# Shaping a minibinder against kinase-associated lipoprotein B

The surface this binder covers on kinase-associated lipoprotein B, from Mammaliicoccus, is mostly loops and strands. It offers an exposed phenylalanine, several prolines and a group of positively charged lysines and arginines.

Target sequence: MLYQFPHKTGQYVVEIIDEKGEEKLIQVLAVLKHPRQGDIHNPNEVENVFFHERKALSKYEKRYTSPQFLKEYTLELPDYISSLKSALNELEDKMSKRDNAYSKEALKCIQQLKLDYERQYKTNF

Starting minibinder, 69 residues: QRRRERFLRLIAQEAAAKNSPEYKALFKLNFEDDDDDDLDQYIVIAMELAAEEGNRELFEALSEIFKEQ

Predicted complex (target, then binder):
């Protein structure tokens, strides 16, 4: 059974692989939404915040979570790398449509992420 | 849209009632961005805040919105 896992560092397709008490051990299978760049507590701001890159969770990365944070996922499971490319491109498109200091810094992070992902996965982003 | 409006109403009430900078920031982000694609992410962040505060009533109300289709 597949689930959607919305998380402060992105949104993912996951599966439950184990249980610990009331928590579920989930593992990441695909990326639905790439993490926003910068600090989530100071959104759309660059002043007086530490602004750095945020990578999506890797395939098979594991987390414990309450089942209350999971929703069923009934669509086909996309390929992990394909889903990562699509999610990053969608974030890039959103930032490109904005004209402010935050979006310009986010786009710099996204360009660097493309290079990092290309090196890690040995494919173009 | 109905989920987004209910979520924003709950968050605005909490921000006002507790003068909470965390709920005020979350409301401002949702209101200014008008991006329903991230709504579930914002709801989950609010659910985590409510859980940390022991605010079961708010947590359960947010969970109902999160589980709606």
């Amino acid at each position: 059974m597949l689930y959607q896992f919305p998380h402060k560092t992105g949104q993912y397709v996951v599966e439950i692989i184990d249980e610990k008490g009331e928590e579920k051990l989930i593992q990441v299978l695909a990326v639905l939404k790439h993490p926003r760049q910068g600090d989530i507590h100071n959104p759309n701001e660059v002043e007086n915040v530490f602004f750095h890159e945020r990578k999506a969770l890797s395939k098979y990365e594991k987390r414990y979570t309450s089942p209350q944070f999971l929703k069923e996922y009934t669509l086909e499971l996309p390929d992990y790398i394909s889903s990562l490319k699509s999610a990053l491109n969608e974030l890039e498109d959103k930032m490109s449509k904005r004209d402010n200091a935050y979006s310009k810094e986010a786009l710099k992070c996204i360009q660097q992420l493309k290079l990092d992902y290309e090196r890690q996965y040995k494919t173009n982003f | 849209q109905r989920r987004r409006e209910r979520f924003l109403r709950l968050i605005a009430q909490e921000a006002a009632a507790k003068n909470s900078p965390e709920y005020k920031a979350l409301f401002k982000l949702n209101f200014e961005d008008d991006d329903d694609d991230d709504l579930d992410q914002y709801i989950v962040i609010a659910m985590e805040l409510a859980a940390e505060e022991g605010n079961r009533e708010l947590f359960e109300a947010l969970s109902e919105i999160f589980k709606e289709q």

All structures and binding effects described here are predicted by computation, and none is measured. Each step makes substitutions in the reference, meaning the best design so far, and is compared with it.

## Step 1: Leucine in place of Asp40

Problem: Binder Asp40, in helix 3, rests against target Pro6 and forms a salt bridge with target Lys71. How does leucine fare here?

Solution: Predicted affinity falls, so aspartate stays. Leucine holds no lasting contact, which suggests that the charge pair helps seat this position.

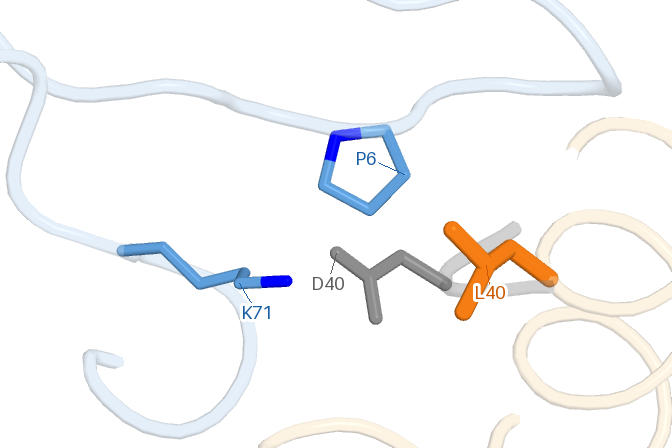
Leucine (orange) in place of Asp40 (gray), with target Pro6 and Lys71 (blue). In every panel, a dashed line is a polar contact in that particular model; the text follows the consensus of the predictions, so the two can differ.

## Step 2: Tyrosine in place of Asp38

Problem: Binder Asp38, in helix 3, pairs with target Arg36 and Lys94. What happens when an aromatic ring replaces the charge?

Solution: The calculation favors tyrosine, and this design becomes the reference. Tyr38 lies against target Thr9, Lys33, Arg36 and Lys94 and hydrogen-bonds to the target's His34 backbone. In this pose, the long carbon stems of the basic side chains probably suit a ring.

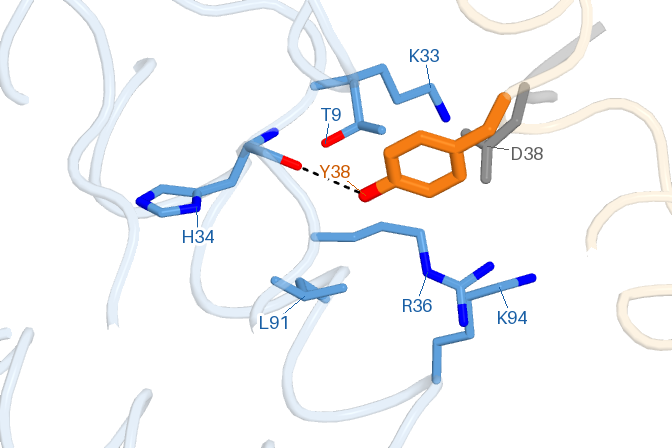
Tyrosine in place of Asp38, with target Thr9, Lys33, His34, Arg36 and Lys94.

## Step 3: Aspartate in place of Gln41, serine in place of Glu60

Problem: Binder Gln41, in helix 3, touches target Pro6, Thr9 and Gly10 and hydrogen-bonds to target Gln11. Binder Glu60, in helix 4, has no regular partner. What does shortening both do?

Solution: The pair is disfavored by the calculation and dropped. Asp41 keeps target Thr9 and pairs with target Lys33 but gives up its other contacts, while Ser60 stays free. This step alone cannot apportion the loss.

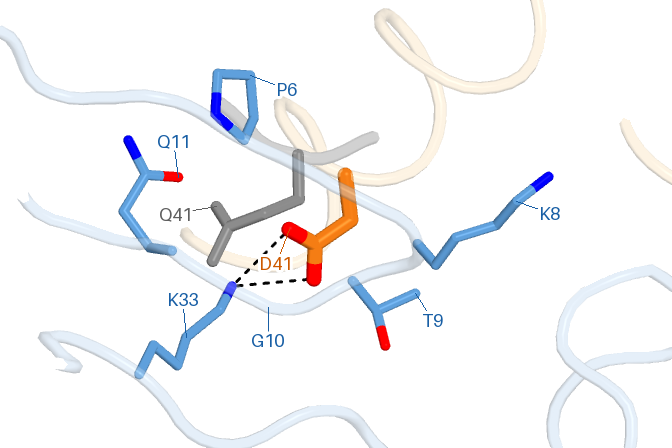
Aspartate in place of Gln41, with target Pro6, Thr9, Gln11 and Lys33.

## Step 4: Asparagine in place of Leu29 and Glu48, alanine in place of Tyr42 and Lys67

Problem: In the binder, loop residue Leu29 touches target Pro43, Tyr42 hydrogen-bonds to target Arg36, Glu48 meets target Phe69, and Lys67 reaches target Gln68 and Leu70. How does changing all four turn out?

Solution: Predicted affinity falls sharply, and the reference stands. The binder can no longer be placed reliably, perhaps because several footholds go at once.

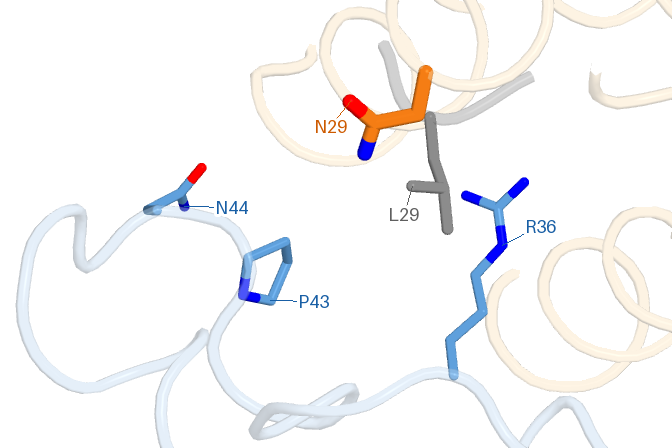
Asparagine in place of Leu29, with target Arg36, Pro43 and Asn44.

## Step 5: Aspartate in place of Gln41

Problem: Binder Gln41 still spans target Pro6, Thr9, Gly10 and Gln11. What does aspartate do on its own?

Solution: It lowers predicted affinity and is not kept. The salt bridge to target Lys33 appears again, but binder Tyr38 leaves target Thr9. In these surroundings, the new charge pair apparently cannot repay the lost contacts.

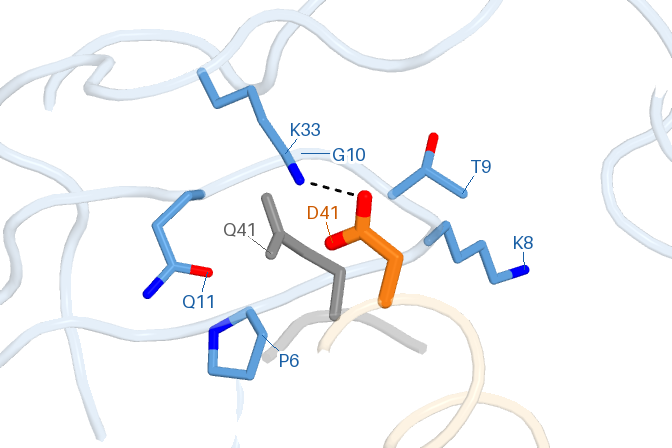
Aspartate in place of Gln41, with target Thr9, Gly10, Gln11 and Lys33.

## Step 6: Tryptophan in place of Phe66, arginine in place of Lys67

Problem: In helix 4, binder Phe66 sits among target Pro6, Phe69 and Lys71, while binder Lys67 touches target Gln68 and bonds to the target's Leu70 backbone. How do larger relatives fare?

Solution: The calculation disfavors them, leaving the reference unchanged. Trp66 keeps the same partners, and Arg67 adds backbone hydrogen bonds. Losses elsewhere, including binder Gln41 against target Pro6, may offset that gain.

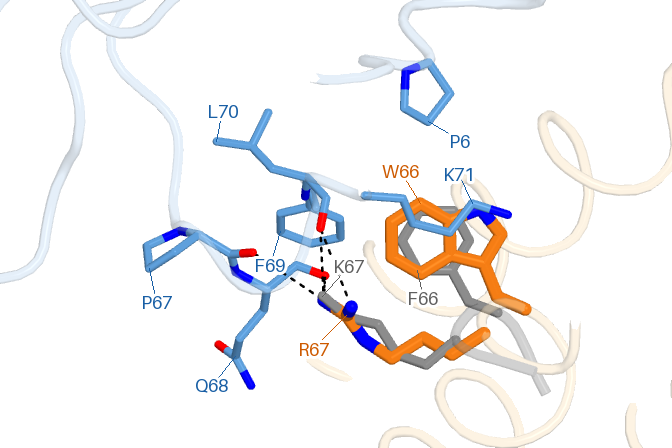
Tryptophan in place of Phe66 and arginine in place of Lys67, with target Pro6 and Pro67 through Lys71.

## Step 7: Arginine in place of Asp33

Problem: Binder Asp33, in a loop, forms salt bridges with target Arg36 and Arg98. What follows from reversing its charge?

Solution: Predicted affinity hardly moves, and aspartate is retained. Arg33 sits near the like charge of target Arg36, so the contacts do not explain this tolerance.

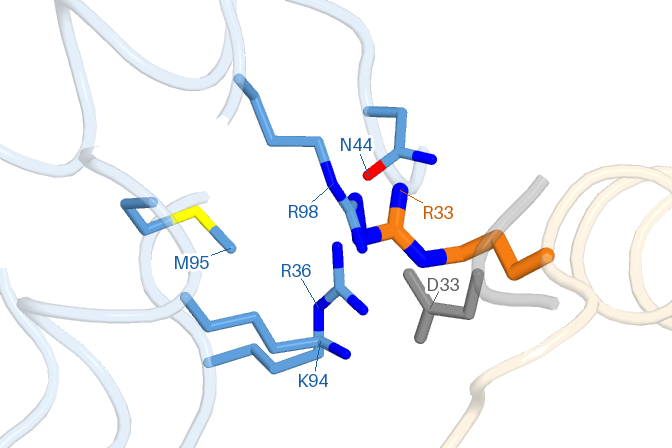
Arginine in place of Asp33, with target Arg36 and Arg98.

## Step 8: Aspartate in place of Phe66, asparagine in place of Glu68

Problem: Binder Phe66 contacts target Pro6, Phe69 and Lys71, and binder Glu68 only grazes that lysine. What do small polar residues do here?

Solution: They are strongly disfavored by the calculation and discarded. No dependable binding arrangement emerges. Losing the ring from a hydrophobic patch is a plausible cause, though the substitutions are not separated.

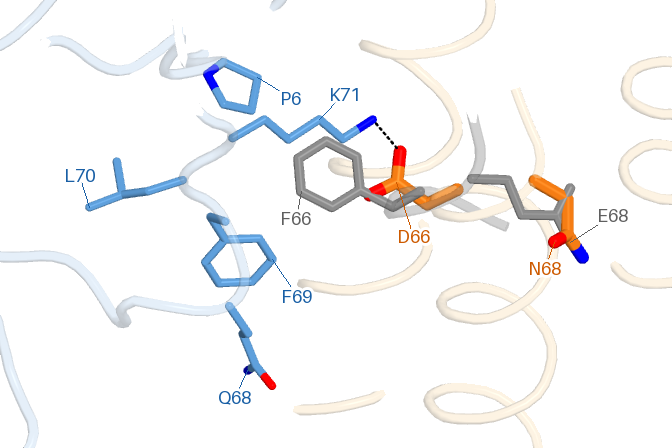
Aspartate in place of Phe66 and asparagine in place of Glu68, with target Pro6, Phe69 and Lys71.

## Step 9: Leucine in place of Phe59, aspartate in place of Glu60, tryptophan in place of Phe66, arginine in place of Lys67

Problem: Along binder helix 4, Phe59 covers target Gln68 and Phe69, Glu60 is free, and Phe66 and Lys67 engage target Pro6 and Gln68 through Lys71. How does this combination fare?

Solution: Predicted affinity rises, and all four enter the reference. The binder shifts, and Trp66 also reaches target Gln4 and Leu70. Arg67 bonds to the target backbone, Leu59 keeps the old ring's partners, and binder Asp60 and Ser63 hydrogen-bond to target Gln68. Given step 6, the changes at 59 and 60 may let the larger pair settle in.

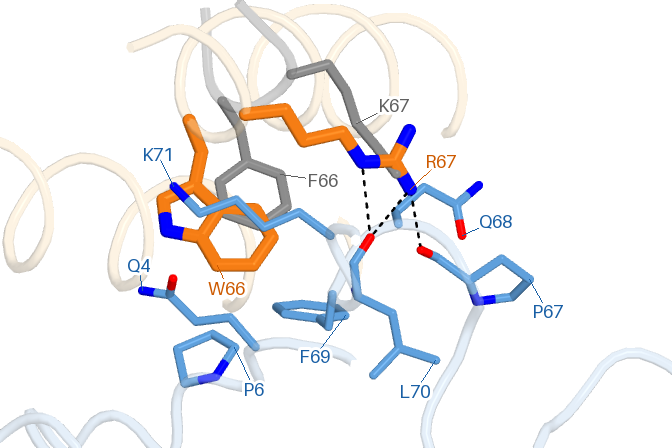
Tryptophan in place of Phe66 and arginine in place of Lys67, with target Gln4, Pro6 and Pro67 through Lys71.

## Step 10: Aspartate in place of Tyr38

Problem: Binder Tyr38 now leans on target Arg36 and Arg98. What does restoring the original residue do?

Solution: The calculation finds little difference, so tyrosine stays. Asp38 pairs with target Lys94 and Arg98, suggesting that charge and ring packing are worth about the same in the shifted pose.

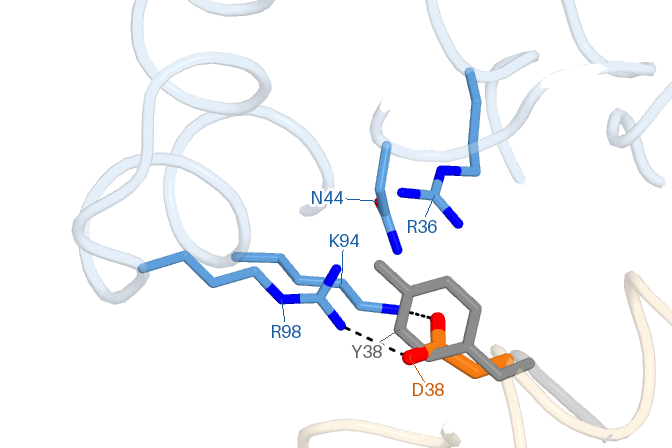
Aspartate in place of Tyr38, with target Arg36, Lys94 and Arg98.

## Step 11: Tyrosine in place of Asp33, serine in place of Leu59

Problem: Binder Asp33 pairs with target Arg98, and binder Leu59 covers target Gln68 and Phe69. What comes of changing both?

Solution: Predicted affinity falls steeply, and neither is kept. Tyr33 finds no stable partner, while Ser59 bonds to target Gln68 but leaves target Phe69. Position 33 tolerates arginine in step 7, so lost packing at 59 is the likelier, though unproven, cause.

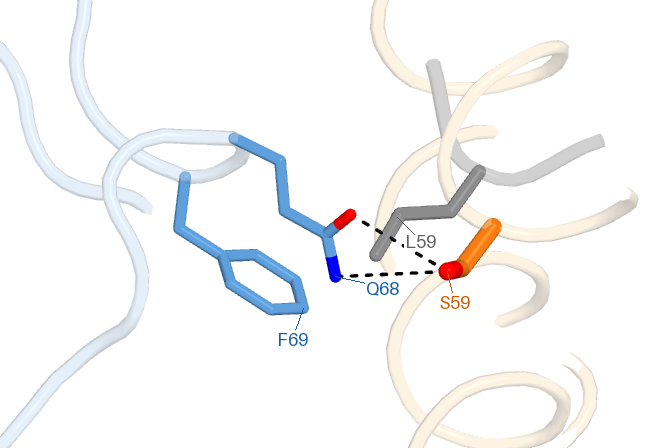
Serine in place of Leu59, with target Gln68 and Phe69.

## Step 12: Glutamate in place of Tyr42, tyrosine in place of Ile45 and Met47, glutamine in place of Arg56

Problem: Binder Met47, in helix 3, rests on target Phe69, while the other three only brush target loops. How does this set fare?

Solution: The calculation heavily disfavors it, and the reference holds. Glu42 pairs with target Arg36, Tyr45 meets target Lys8, and Tyr47 engages target Gln68 and Phe69. However, the binder moves and its Ala51 and Leu59 come off that phenylalanine, which may outweigh the gains.

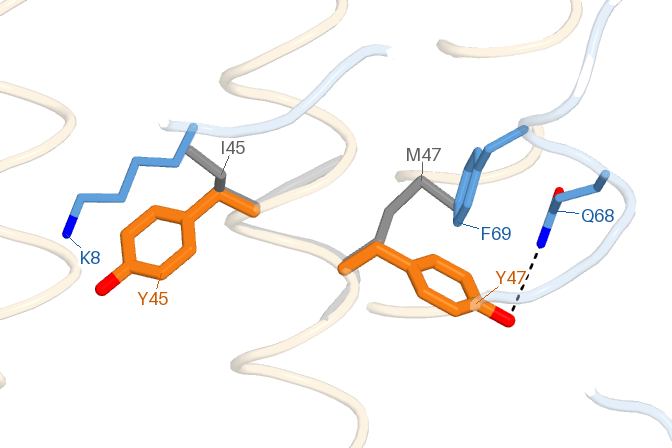
Tyrosine in place of Ile45 and Met47, with target Lys8, Gln68 and Phe69 and the old binder overlaid on the new pose.

## Step 13: Glutamate in place of Asp35

Problem: Binder Asp35, in a loop, pairs with target Lys94. Does a longer acid matter?

Solution: Predicted affinity stays about level, and aspartate remains. Glu35 makes no persistent contact, so this salt bridge seems to contribute little.

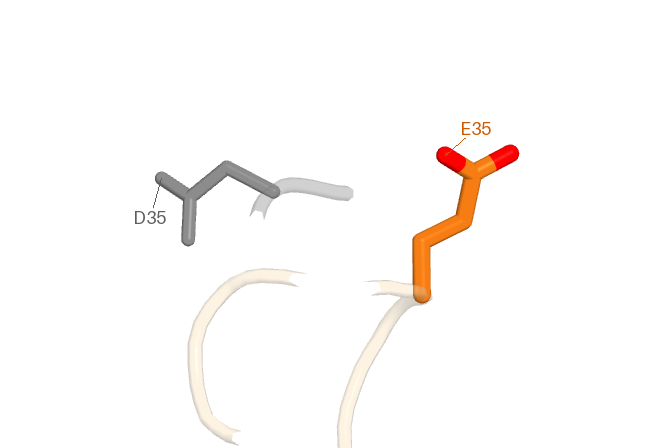
Glutamate in place of Asp35, with the old binder overlaid on the new pose.

## Step 14: Glutamate in place of Asp33, aspartate in place of Tyr38, histidine in place of Tyr42, phenylalanine in place of Leu59

Problem: In the binder, Asp33 and Tyr38 both contact target Arg98, Tyr42 skims target Pro43 and Asn44, and Leu59 covers target Gln68 and Phe69. What is the combined effect?

Solution: Predicted affinity falls a long way, and the set is dropped. Both acids form salt bridges, His42 is unengaged, and Phe59 keeps the same partners. Binder Ala51 and Asp60 lose target Phe69 and Gln68, respectively, so the larger ring may disturb that fit, but no substitution is isolated.

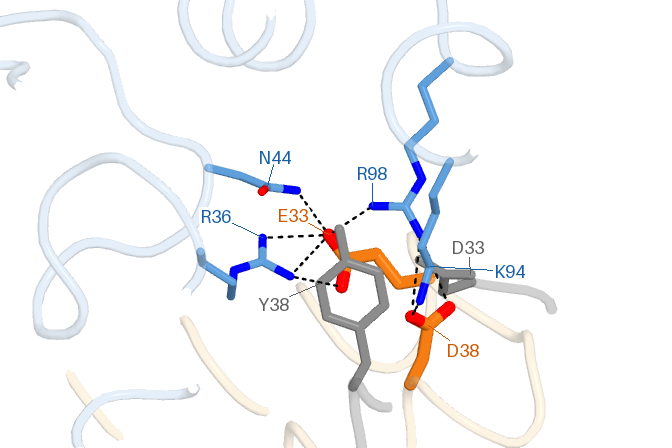
Aspartate in place of Tyr38 and glutamate in place of Asp33, with target Arg36, Asn44, Lys94 and Arg98.

## Step 15: Serine in place of Arg56, glutamine in place of Leu59, methionine in place of Trp66, isoleucine in place of Arg67

Problem: Binder Arg56 just reaches target Glu22 and Gln68, while the other three line the target loop from Pro67 to Lys71. How does helix 4 take these substitutions?

Solution: They are disfavored by the calculation and set aside. The pose changes, Ser56 and Gln59 sit free, Met66 covers less than tryptophan, and Ile67 lacks arginine's hydrogen bonds. A looser hold on the loop is the likely reason.

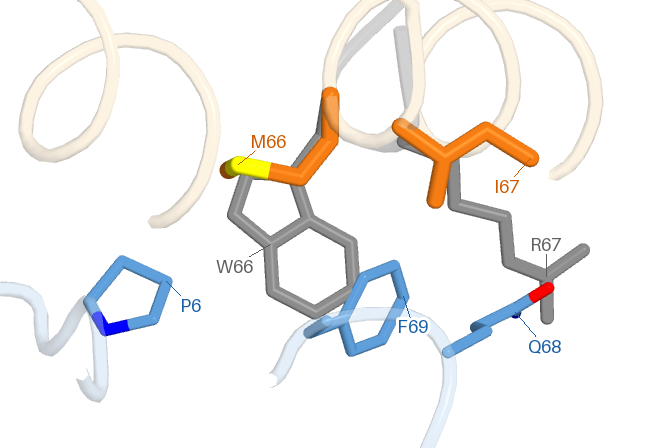
Methionine in place of Trp66 and isoleucine in place of Arg67, with target Pro6, Gln68 and Phe69 and the old binder overlaid on the new pose.

## Step 16: Aspartate in place of Tyr38 and Gln41

Problem: Binder Tyr38 lies against target Arg36 and Arg98. Binder Gln41 now touches target Thr9 and hydrogen-bonds to target Arg36. What do two acids do together?

Solution: Predicted affinity rises, making this the reference. Asp38 forms salt bridges with target Arg36, Lys94 and Arg98, and Asp41 with target Lys33 and Arg36. Since Asp38 alone is neutral in step 10, the gain appears to need Asp41. Its different showing in step 5 may reflect the shifted pose, the neighboring acid or both.

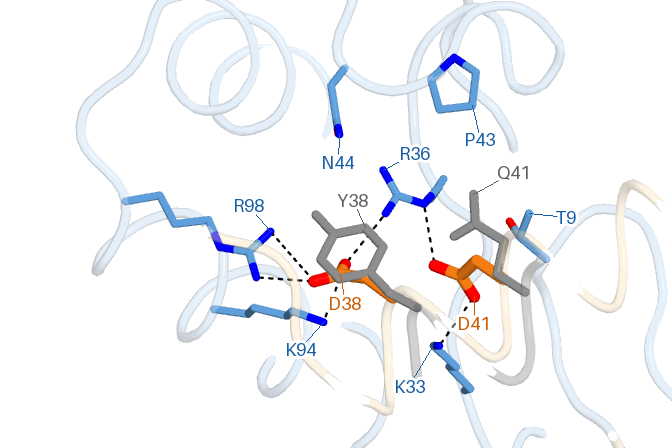
Aspartate in place of Tyr38 and Gln41, with target Lys33, Arg36, Lys94 and Arg98.

## Step 17: Serine in place of Asn30 and Leu59, glutamine in place of Asp33, asparagine in place of Val44

Problem: Binder Asn30 and Asp33 make little or no contact. Binder Val44 touches target Pro6, and binder Leu59 covers target Gln68 and Phe69. How do neutral polar residues fare?

Solution: The calculation disfavors them, and none is carried forward. Asn44 and Ser59 hydrogen-bond to target Gln11 and Gln68, respectively, but binder positions 48 and 59 lose target Phe69. The new bonds probably do not make up for that packing.

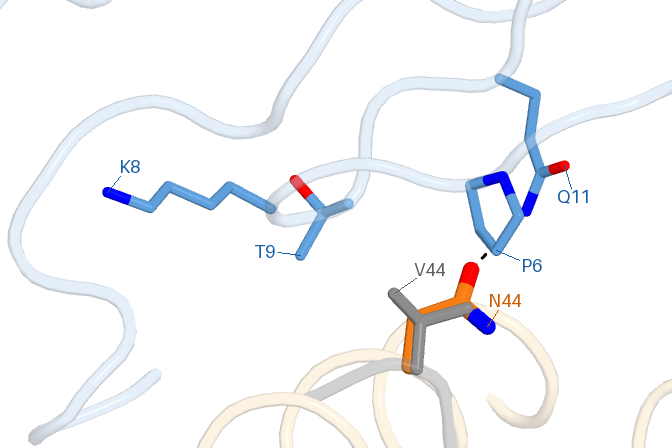
Asparagine in place of Val44, with target Pro6 and Gln11.

## Step 18: Alanine in place of Leu8, serine in place of Arg56

Problem: Binder Leu8, in helix 1, has no regular target partner, and binder Arg56 now pairs with target Glu22. What does trimming both do?

Solution: Predicted affinity is essentially unchanged, and the reference stays. Neither new residue holds a contact, suggesting that this salt bridge is dispensable.

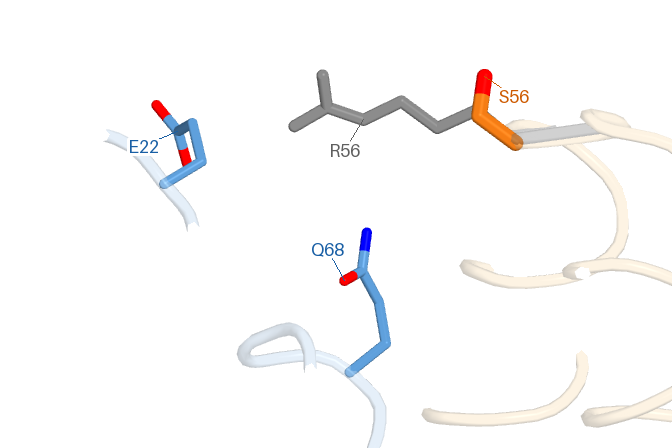
Serine in place of Arg56, with target Glu22 and Gln68.

## What the target wants

The best design comes from step 16, with predicted affinity far above that of the start. It carries Asp41, Leu59, Asp60, Trp66 and Arg67, with position 38 back at its original aspartate.

Final sequence: QRRRERFLRLIAQEAAAKNSPEYKALFKLNFEDDDDDDLDDYIVIAMELAAEEGNRELLDALSEIWREQ

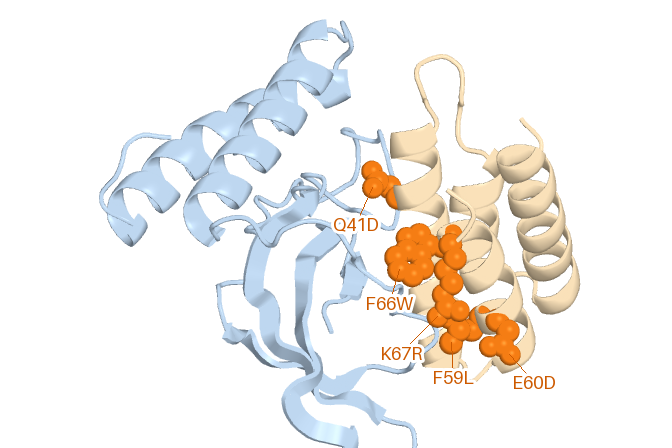
The final complex, with the target pale blue, the binder pale orange and side chains that differ from the start as orange spheres.

The predictions favor a close fit of helix 4 around target Phe69. That means leucine at binder position 59, a large aromatic at 66, and hydrogen bonding from Asp60, Ser63 and Arg67, favored as a set. Helix 3 supports this with nonpolar residues at 44, 47 and 51. With that fit in place, the predictions also favor short acids at 38 and 41, facing target Lys33, Arg36, Lys94 and Arg98.

Binder positions 8, 33, 35 and 56 each tolerate some change. The calculations argue against leucine at 40 in the starting pose, and against combinations that make 59 polar, remove the ring at 66, or gain contacts elsewhere while uncovering target Phe69.